Substitutions in a minibinder against quinol monooxygenase YgiN

The target is quinol monooxygenase YgiN from Flavobacteriaceae.

Target sequence: MKKTIIAHFNVKEAKTTAFLKITKALVKDSNTEIGCITYRFFKEIDRENNYVIYEKYDNESAIEIHNNSKHFQRFIEAVPALLTKEPIIEIF

Starting binder sequence: DKEERYERLAEIYEIVRKEESEEELEEAFDIFEELMEENGMSESAREFVKNIRNSKGNFRERKLALLLLLLSMMAALTPGGRIVFKFKND

In silico complex, binder last:
Amino acid sequence: MKKTIIAHFNVKEAKTTAFLKITKALVKDSNTEIGCITYRFFKEIDRENNYVIYEKYDNESAIEIHNNSKHFQRFIEAVPALLTKEPIIEIF
Amino acid sequence: DKEERYERLAEIYEIVRKEESEEELEEAFDIFEELMEENGMSESAREFVKNIRNSKGNFRERKLALLLLLLSMMAALTPGGRIVFKFKND
């Protein structure tokens, strides 16, 4: 069953360059995964420092592959210091 | 088994989300690491959790890393339909 994830991040203004760098690497590597249909990264125009990652997967196994990947783990390790608050995660 | 894993992760997620102290967070890590061992999670996955736990990050950074990991694991196990996870930041 296909799964869609939308993640919303608010980033410390001084950390924007670091966030963009690590997240662009995540996006590039995630799009190489078997079963990852889409992995896209957006800036929210009308909200300061707000970013969105849109992810779509073929099934649960594809998400498990993503969760165990080194690029995802590097993101999880780096990003908490860059955020103003906890992200909002929507799953469909 | 899949439903049981989801329910156990959701329980840990709610515990971590409400934590306000270092001691409470360390207890959540204990519970989560035990869950990973019981379910035969890979050595790589367990090593990653230990890296988060022992990182130089402060309380909020380590808490947030754990929350993100829990949400990602729950996303893999979520039943069909729309589910929204929100953190209250008040």

Every structure and every effect on binding described here comes from computation, not from an experiment.

What happens when the binder takes the substitution L77->V, in its fourth helix?

Prediction: Expected affinity stays about the same, and the starting sequence remains the working design. Binder L77 has no consistent contact with the target, and the smaller valine only grazes target E60. There seems to be little interaction here to gain or lose in this exchange.

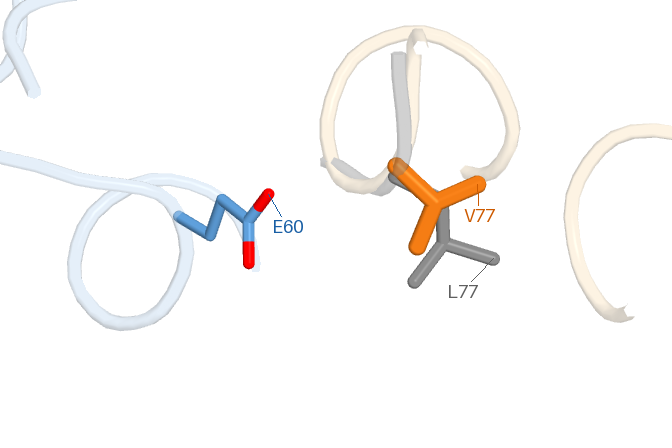
Binder L77->V beside target E60, with the old side chain in gray, the new one in orange and the target in blue. These views use one predicted model apiece and draw its polar contacts as dashes; the text follows the consensus of the predictions, so the two can differ.

How does a candidate fare with both L68->M in the fourth helix and V84->F in the binder's strand?

Prediction: It is more likely to bind, by the model, and both substitutions enter the working design. Binder L68 rests against target I76 and P87; methionine keeps these partners and also reaches F75, V79 and P80. Its long, flexible side chain plausibly fits this nonpolar patch more fully. Binder F84 lies against target E90, as valine does. Elsewhere, binder Y13 gains a hydrogen bond to target E86, and binder F87 loses its packing with target P87. The contacts point toward methionine, but this candidate alone cannot separate the two substitutions.

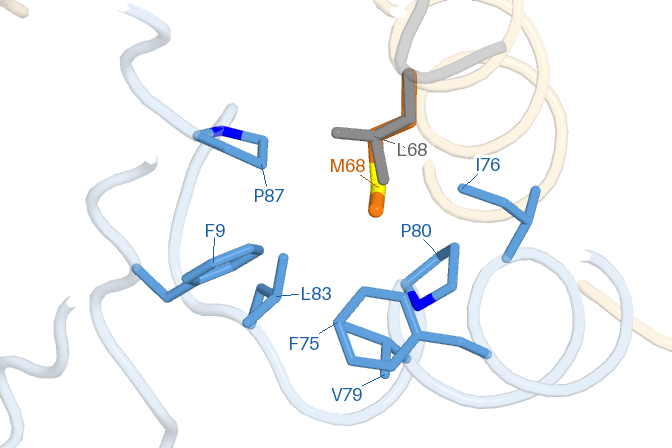
Binder L68->M among target residues including F75, I76, V79, P80 and P87.

What does A65->F, also in the fourth helix, do?

Prediction: It is expected to hurt, so alanine stays. Binder A65 sits just within reach of target I76 and P80, whereas phenylalanine presses against I76. Other contacts appear, including a salt bridge from binder R17 to target E86, but binder M68 loses target F75. The bulky ring may disturb the neighboring methionine's fit at a cost the new contacts do not repay.

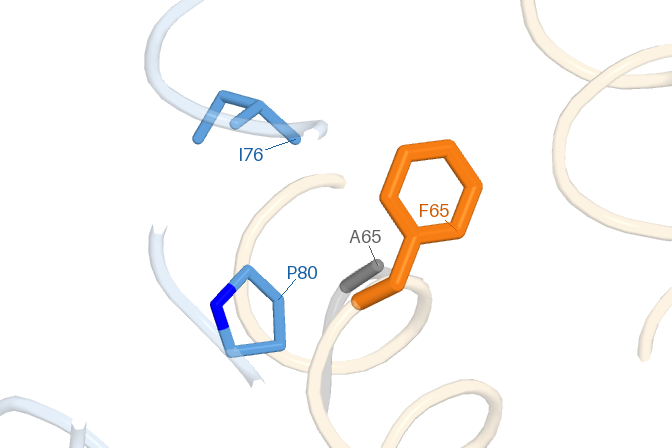
Binder A65->F with target I76 and P80.

How does F84->L in the strand compare with the working design?

Prediction: Modelled affinity hardly moves, and F84 is retained. The ring lies against target E90, while leucine gives up that contact and only brushes target I91. This suggests that the packing with E90 contributes little.

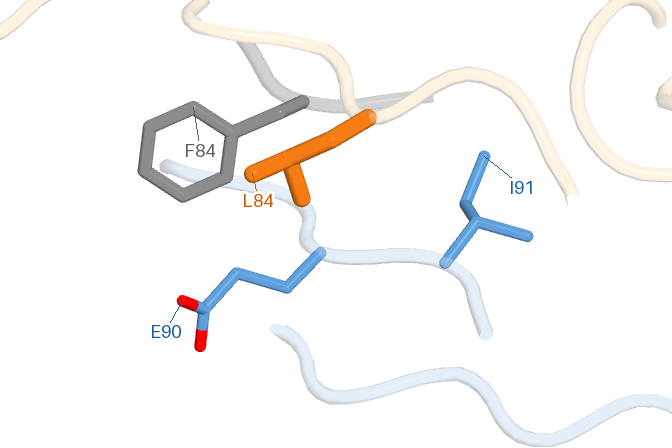
Binder F84->L with target E90 and I91.

What follows from F48->S in the binder's third helix?

Prediction: The candidate is expected to be a weaker binder and is set aside. Binder F48 spreads across Q73, I76 and E77 on a target helix. Serine contacts only Q73, to which it hydrogen-bonds. That bond and some new packing elsewhere, such as binder L69 against target I76, apparently cannot replace the broad surface of the aromatic ring.

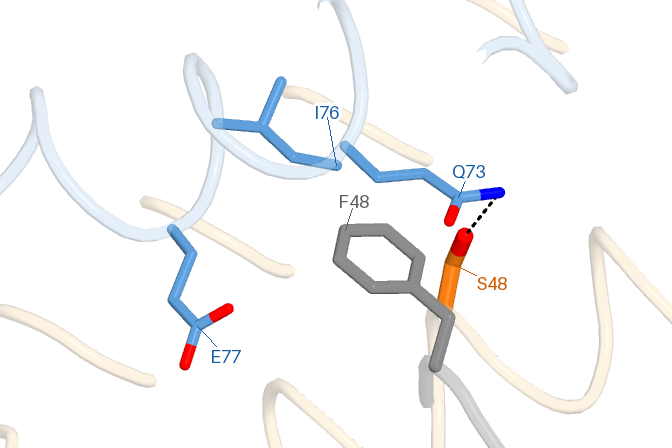
Binder F48->S with target Q73, I76 and E77.

Does L64->I, in the fourth helix, change the outlook?

Prediction: By the model, binding is about as likely as before, and leucine stays. Binder L64 nestles against target P80, L83 and E86. Isoleucine keeps P80 and E86 but not L83, and the hydrogen bond from binder Y13 to target E86 also disappears. A nonpolar side chain of the same size seems to serve adequately despite these losses.

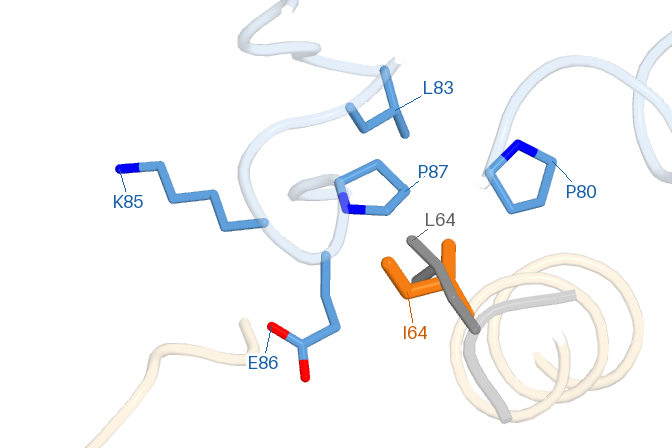
Binder L64->I near target P80, L83 and E86.

And what of L64->E at the same position?

Prediction: Computed affinity falls sharply, so the working design again keeps leucine. Glutamate still lies against target P80 and E86, but it loses target L83 and brings its negative charge close to that of E86. Repulsion, along with the cost of partly burying a charge, probably explains why it fares so differently from isoleucine. A new hydrogen bond from binder S72 to target N67 does not rescue the candidate.

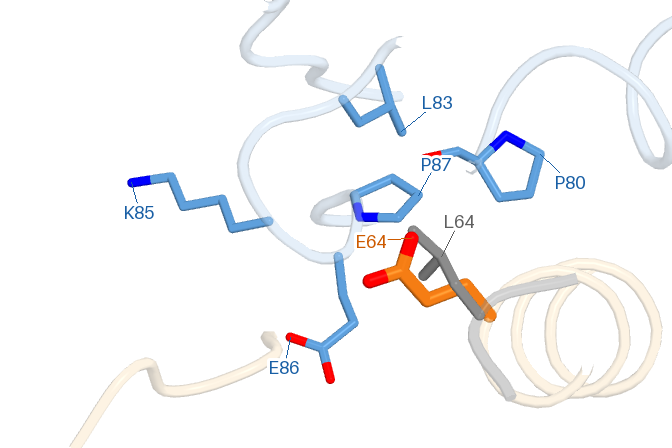
Binder L64->E near target P80, L83 and E86.

What is the effect of E61->Y, one turn earlier in that helix?

Prediction: It is expected neither to help nor to hurt appreciably, and E61 remains. Binder E61 rests on target P80 and A81. Tyrosine instead lies against target E77 and P80 and hydrogen-bonds to the backbone of E77. Binder S44 also gains a hydrogen bond to target K70, among other additions, yet the extra contacts bring no clear advantage.

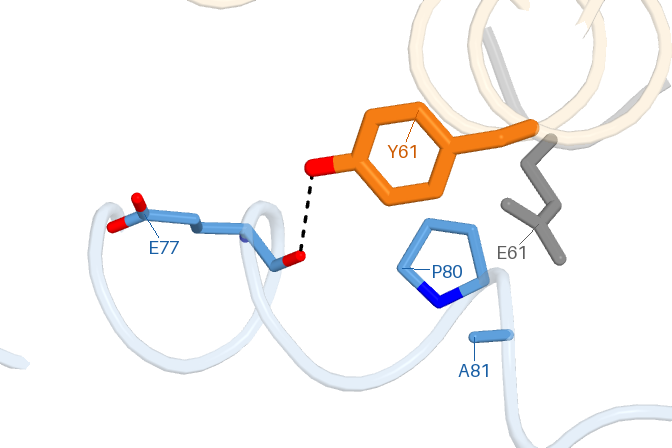
Binder E61->Y with target E77, P80 and A81.

What if E61->L is paired with N89->T, in the loop at the binder's C-terminal end?

Prediction: This candidate is far less likely to bind, by the model, and neither substitution is kept. Leucine meets target P80 and A81 just as glutamate does. Binder N89 has a glancing contact with target K85, and threonine has no lasting partner. Binder L64 also loses target L83, but that contact is lost at little cost in L64->I. These small shifts do not explain so large a drop, and neither substitution can be singled out.

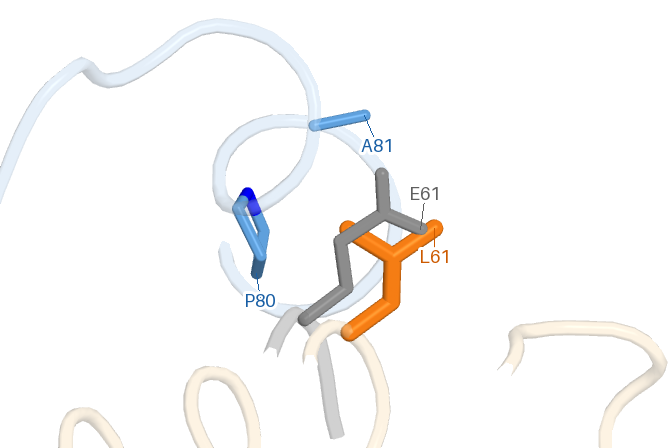
Binder E61->L with target P80 and A81.

How does F87->P, in the loop after the binder's strand, turn out?

Prediction: Modelled affinity rises, and proline joins the working design. Binder F87 only skims target E86 and I88, and proline makes no consistent target contact in this candidate, so contacts do not account for the gain. One possibility is that proline, which restricts backbone motion, steadies the end of the strand.

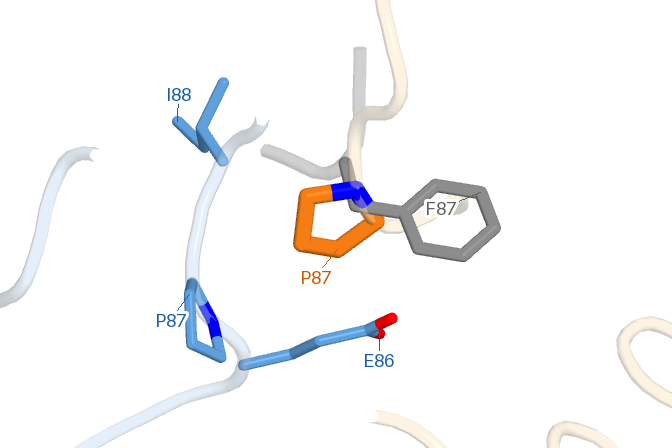
Binder F87->P with target E86, P87 and I88.

What comes of T78->S, in the loop following the fourth helix?

Prediction: The substitution is expected to help and is carried forward. Binder T78 has a backbone hydrogen bond to target K3 and leans on target I91. Serine gives up the I91 contact, keeps the backbone bond and adds a further hydrogen bond to K3. Without threonine's methyl group, the hydroxyl may be freer to turn toward the lysine.

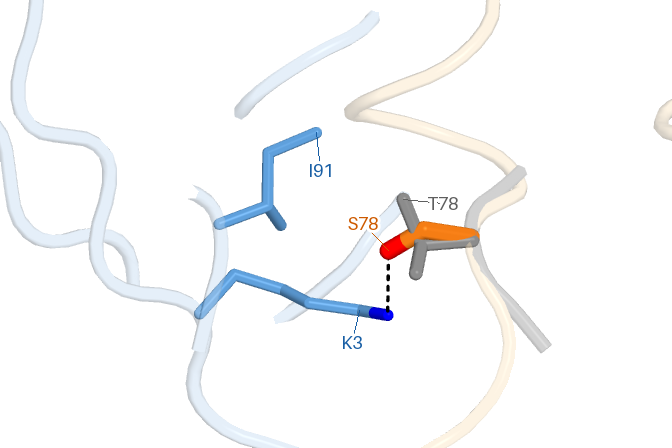
Binder T78->S with target K3 and I91.

Where does A45->L, in the third helix, leave the design?

Prediction: Computed affinity is essentially level, so alanine stays. Binder A45 grazes target N68, and leucine extends to target N67 and Q73 as well, but only lightly. Hydrogen bonds appear from binder S42 to target N68 and from binder S72 to target N67 without evident benefit. The larger side chain seems to find no snug site to fill.

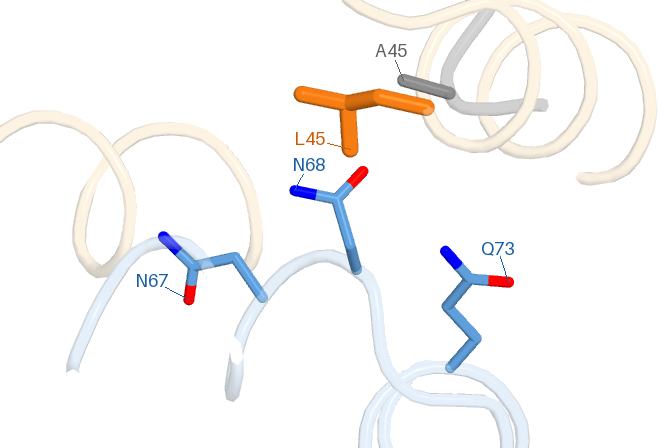
Binder A45->L with target N67, N68 and Q73.

What do the loop substitutions G57->A and K86->G do together?

Prediction: The candidate is expected to bind about as well as the working design, which is left as it is. Binder position 57 has no regular target partner with either residue. Binder K86 lies against target I88, whereas glycine merely brushes target E86, P87 and I88, and binder F85 loses its packing with target I89. Those contacts look dispensable, although the two substitutions could be offsetting each other.

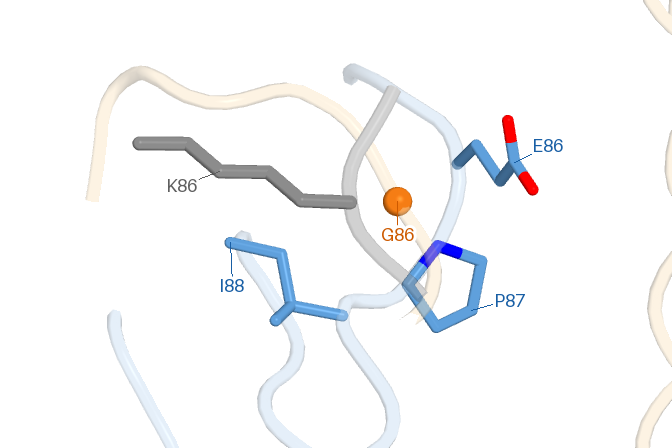
Binder K86->G with target E86, P87 and I88.

How does the model respond to I83->V in the strand?

Prediction: Expected affinity shows no real change, and isoleucine is retained. With either residue, the binder's backbone hydrogen-bonds to the backbone of target I91. Such strand pairing uses main-chain atoms, which may be why a slightly shorter side chain with the same branching is tolerated.

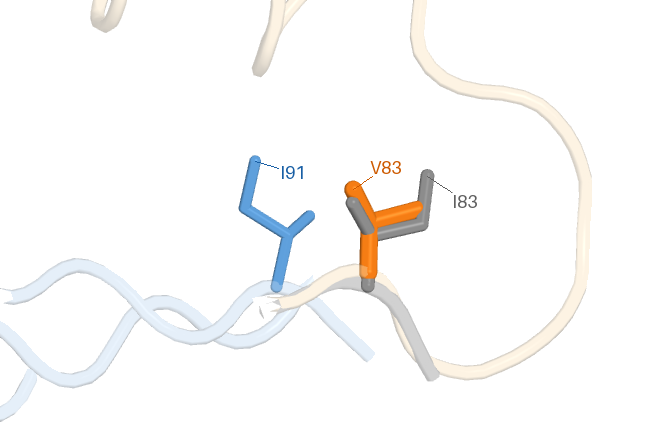
Binder I83->V with target I91.

What happens when F84->V restores the starting residue at that strand position?

Prediction: The model finds binding about equally likely, and F84 stays. In the working design the ring touches target I88 and E90, while valine touches only E90. Since valine and leucine each perform much like phenylalanine, the earlier gain from the paired substitutions probably comes mainly from L68->M.

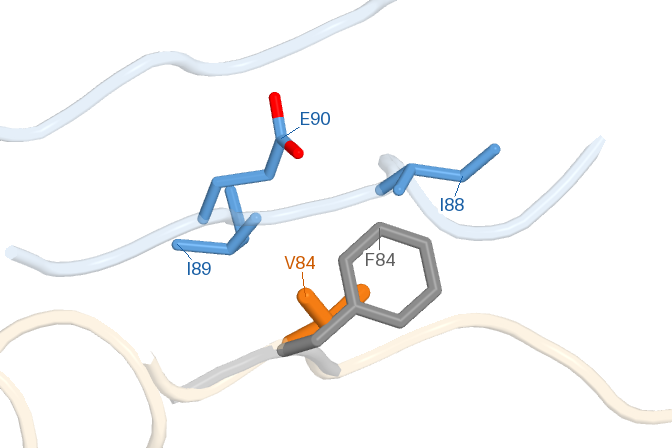
Binder F84->V with target I88, I89 and E90.

What does G81->W do in the loop leading into the strand?

Prediction: Modelled affinity falls, and glycine is kept. Binder G81 makes only faint contact with target I91 and F92. Tryptophan settles against F92, and new backbone hydrogen bonds link binder R82 to target I91 and binder F84 to target I89. Meanwhile, binder S78 loses a hydrogen bond to target K3, and binder Y13 loses its hold on target E86. Glycine may permit a loop shape that tryptophan cannot adopt, so that the strand has to shift.

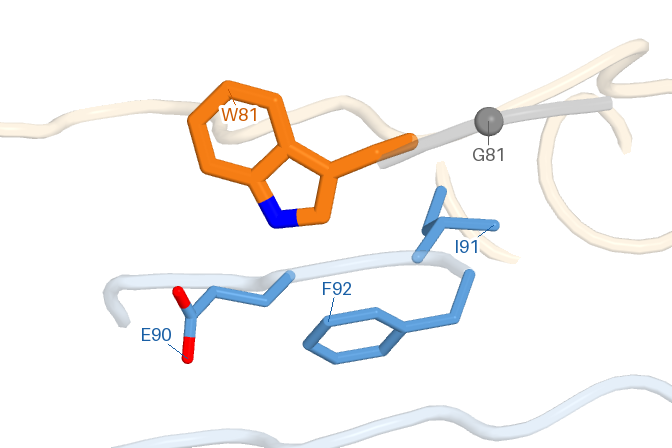
Binder G81->W with target E90, I91 and F92.

How does a candidate with S44->L in the third helix and I83->L in the strand compare?

Prediction: A weaker binder is expected, and both substitutions are dropped. Binder S44 is marginally in contact with target Q73, and leucine there adds only a light touch on target N68. At binder position 83, the backbone bond to target I91 persists. The contacts offer no clear cause, and either substitution or both could be responsible.

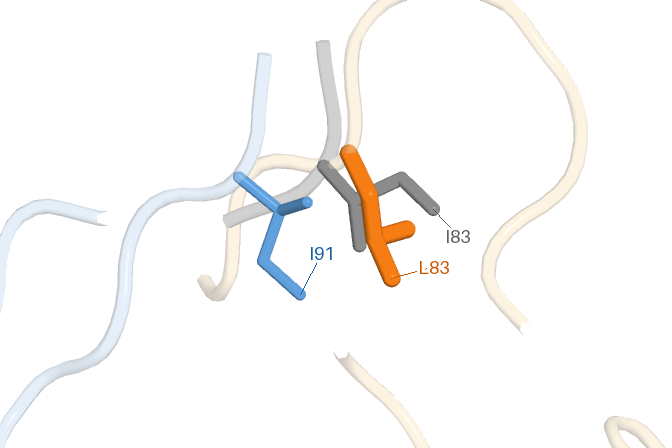
Binder I83->L with target I91.

What is the result of F85->N in the strand?

Prediction: Computed affinity holds roughly steady, and phenylalanine remains. Binder F85 pairs its backbone with target I89 and packs against I89 and I91. Asparagine instead lies against target E86 and I88, hydrogen-bonding to E86 and to the backbone of target P87. The changes spread: binder M68 trades target F75 for L83, and binder A76 gains a backbone hydrogen bond to target K3 as binder S78 loses a bond to it. Gains and losses appear to balance in a rearranged interface.

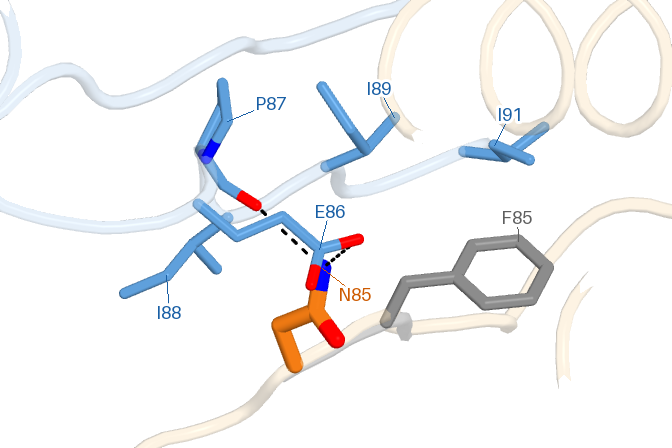
Binder F85->N with target E86, P87, I88, I89 and I91.

The best design overall carries L68->M, T78->S, V84->F and F87->P. By the model it is far more likely to bind than the starting design, and its interface is predicted with confidence.

Final binder sequence: DKEERYERLAEIYEIVRKEESEEELEEAFDIFEELMEENGMSESAREFVKNIRNSKGNFRERKLALLMLLLSMMAALSPGGRIFFKPKND

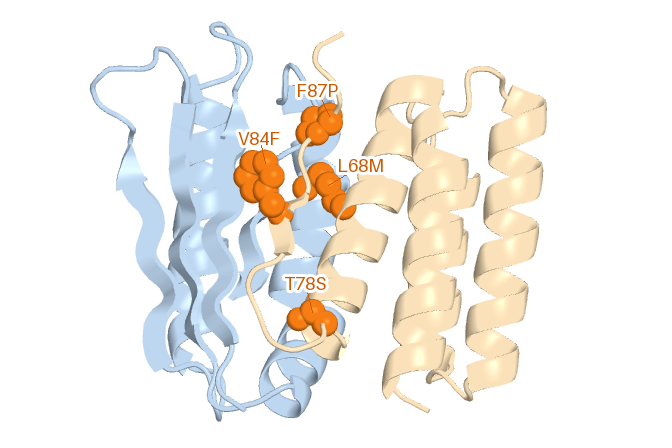
The whole final complex, with the target in pale blue, the binder in pale orange and the side chains that differ from the start as orange spheres.

Against this target, the predictions favor a binder that covers the surface around target I76 and P80 with well-fitted nonpolar side chains. That means an aromatic ring at binder position 48, leucine or isoleucine at 64, and probably a flexible methionine at 68 to reach target F75 and V79. Binder L71, A75 and A76 continue the packing onto target I89, I5, I91 and I63, although no candidate varies them.

The favored design also pairs with a target strand, through backbone hydrogen bonds from binder I83 and F85 to target I91 and I89. Side-chain identity appears less critical here, particularly at binder positions 84 and 85. In the flanking binder loops, the model prefers serine at 78 for hydrogen bonding to target K3, glycine over tryptophan at 81, and proline at 87.

The predictions argue strongly against a negative charge at binder position 64, next to target E86, and against combining E61->L with N89->T. They also disfavor bulky rings at binder positions 65 and 81, a small polar residue at 48, and S44->L together with I83->L. Added contacts alone are a poor guide, since several candidates gain them with no rise in predicted affinity.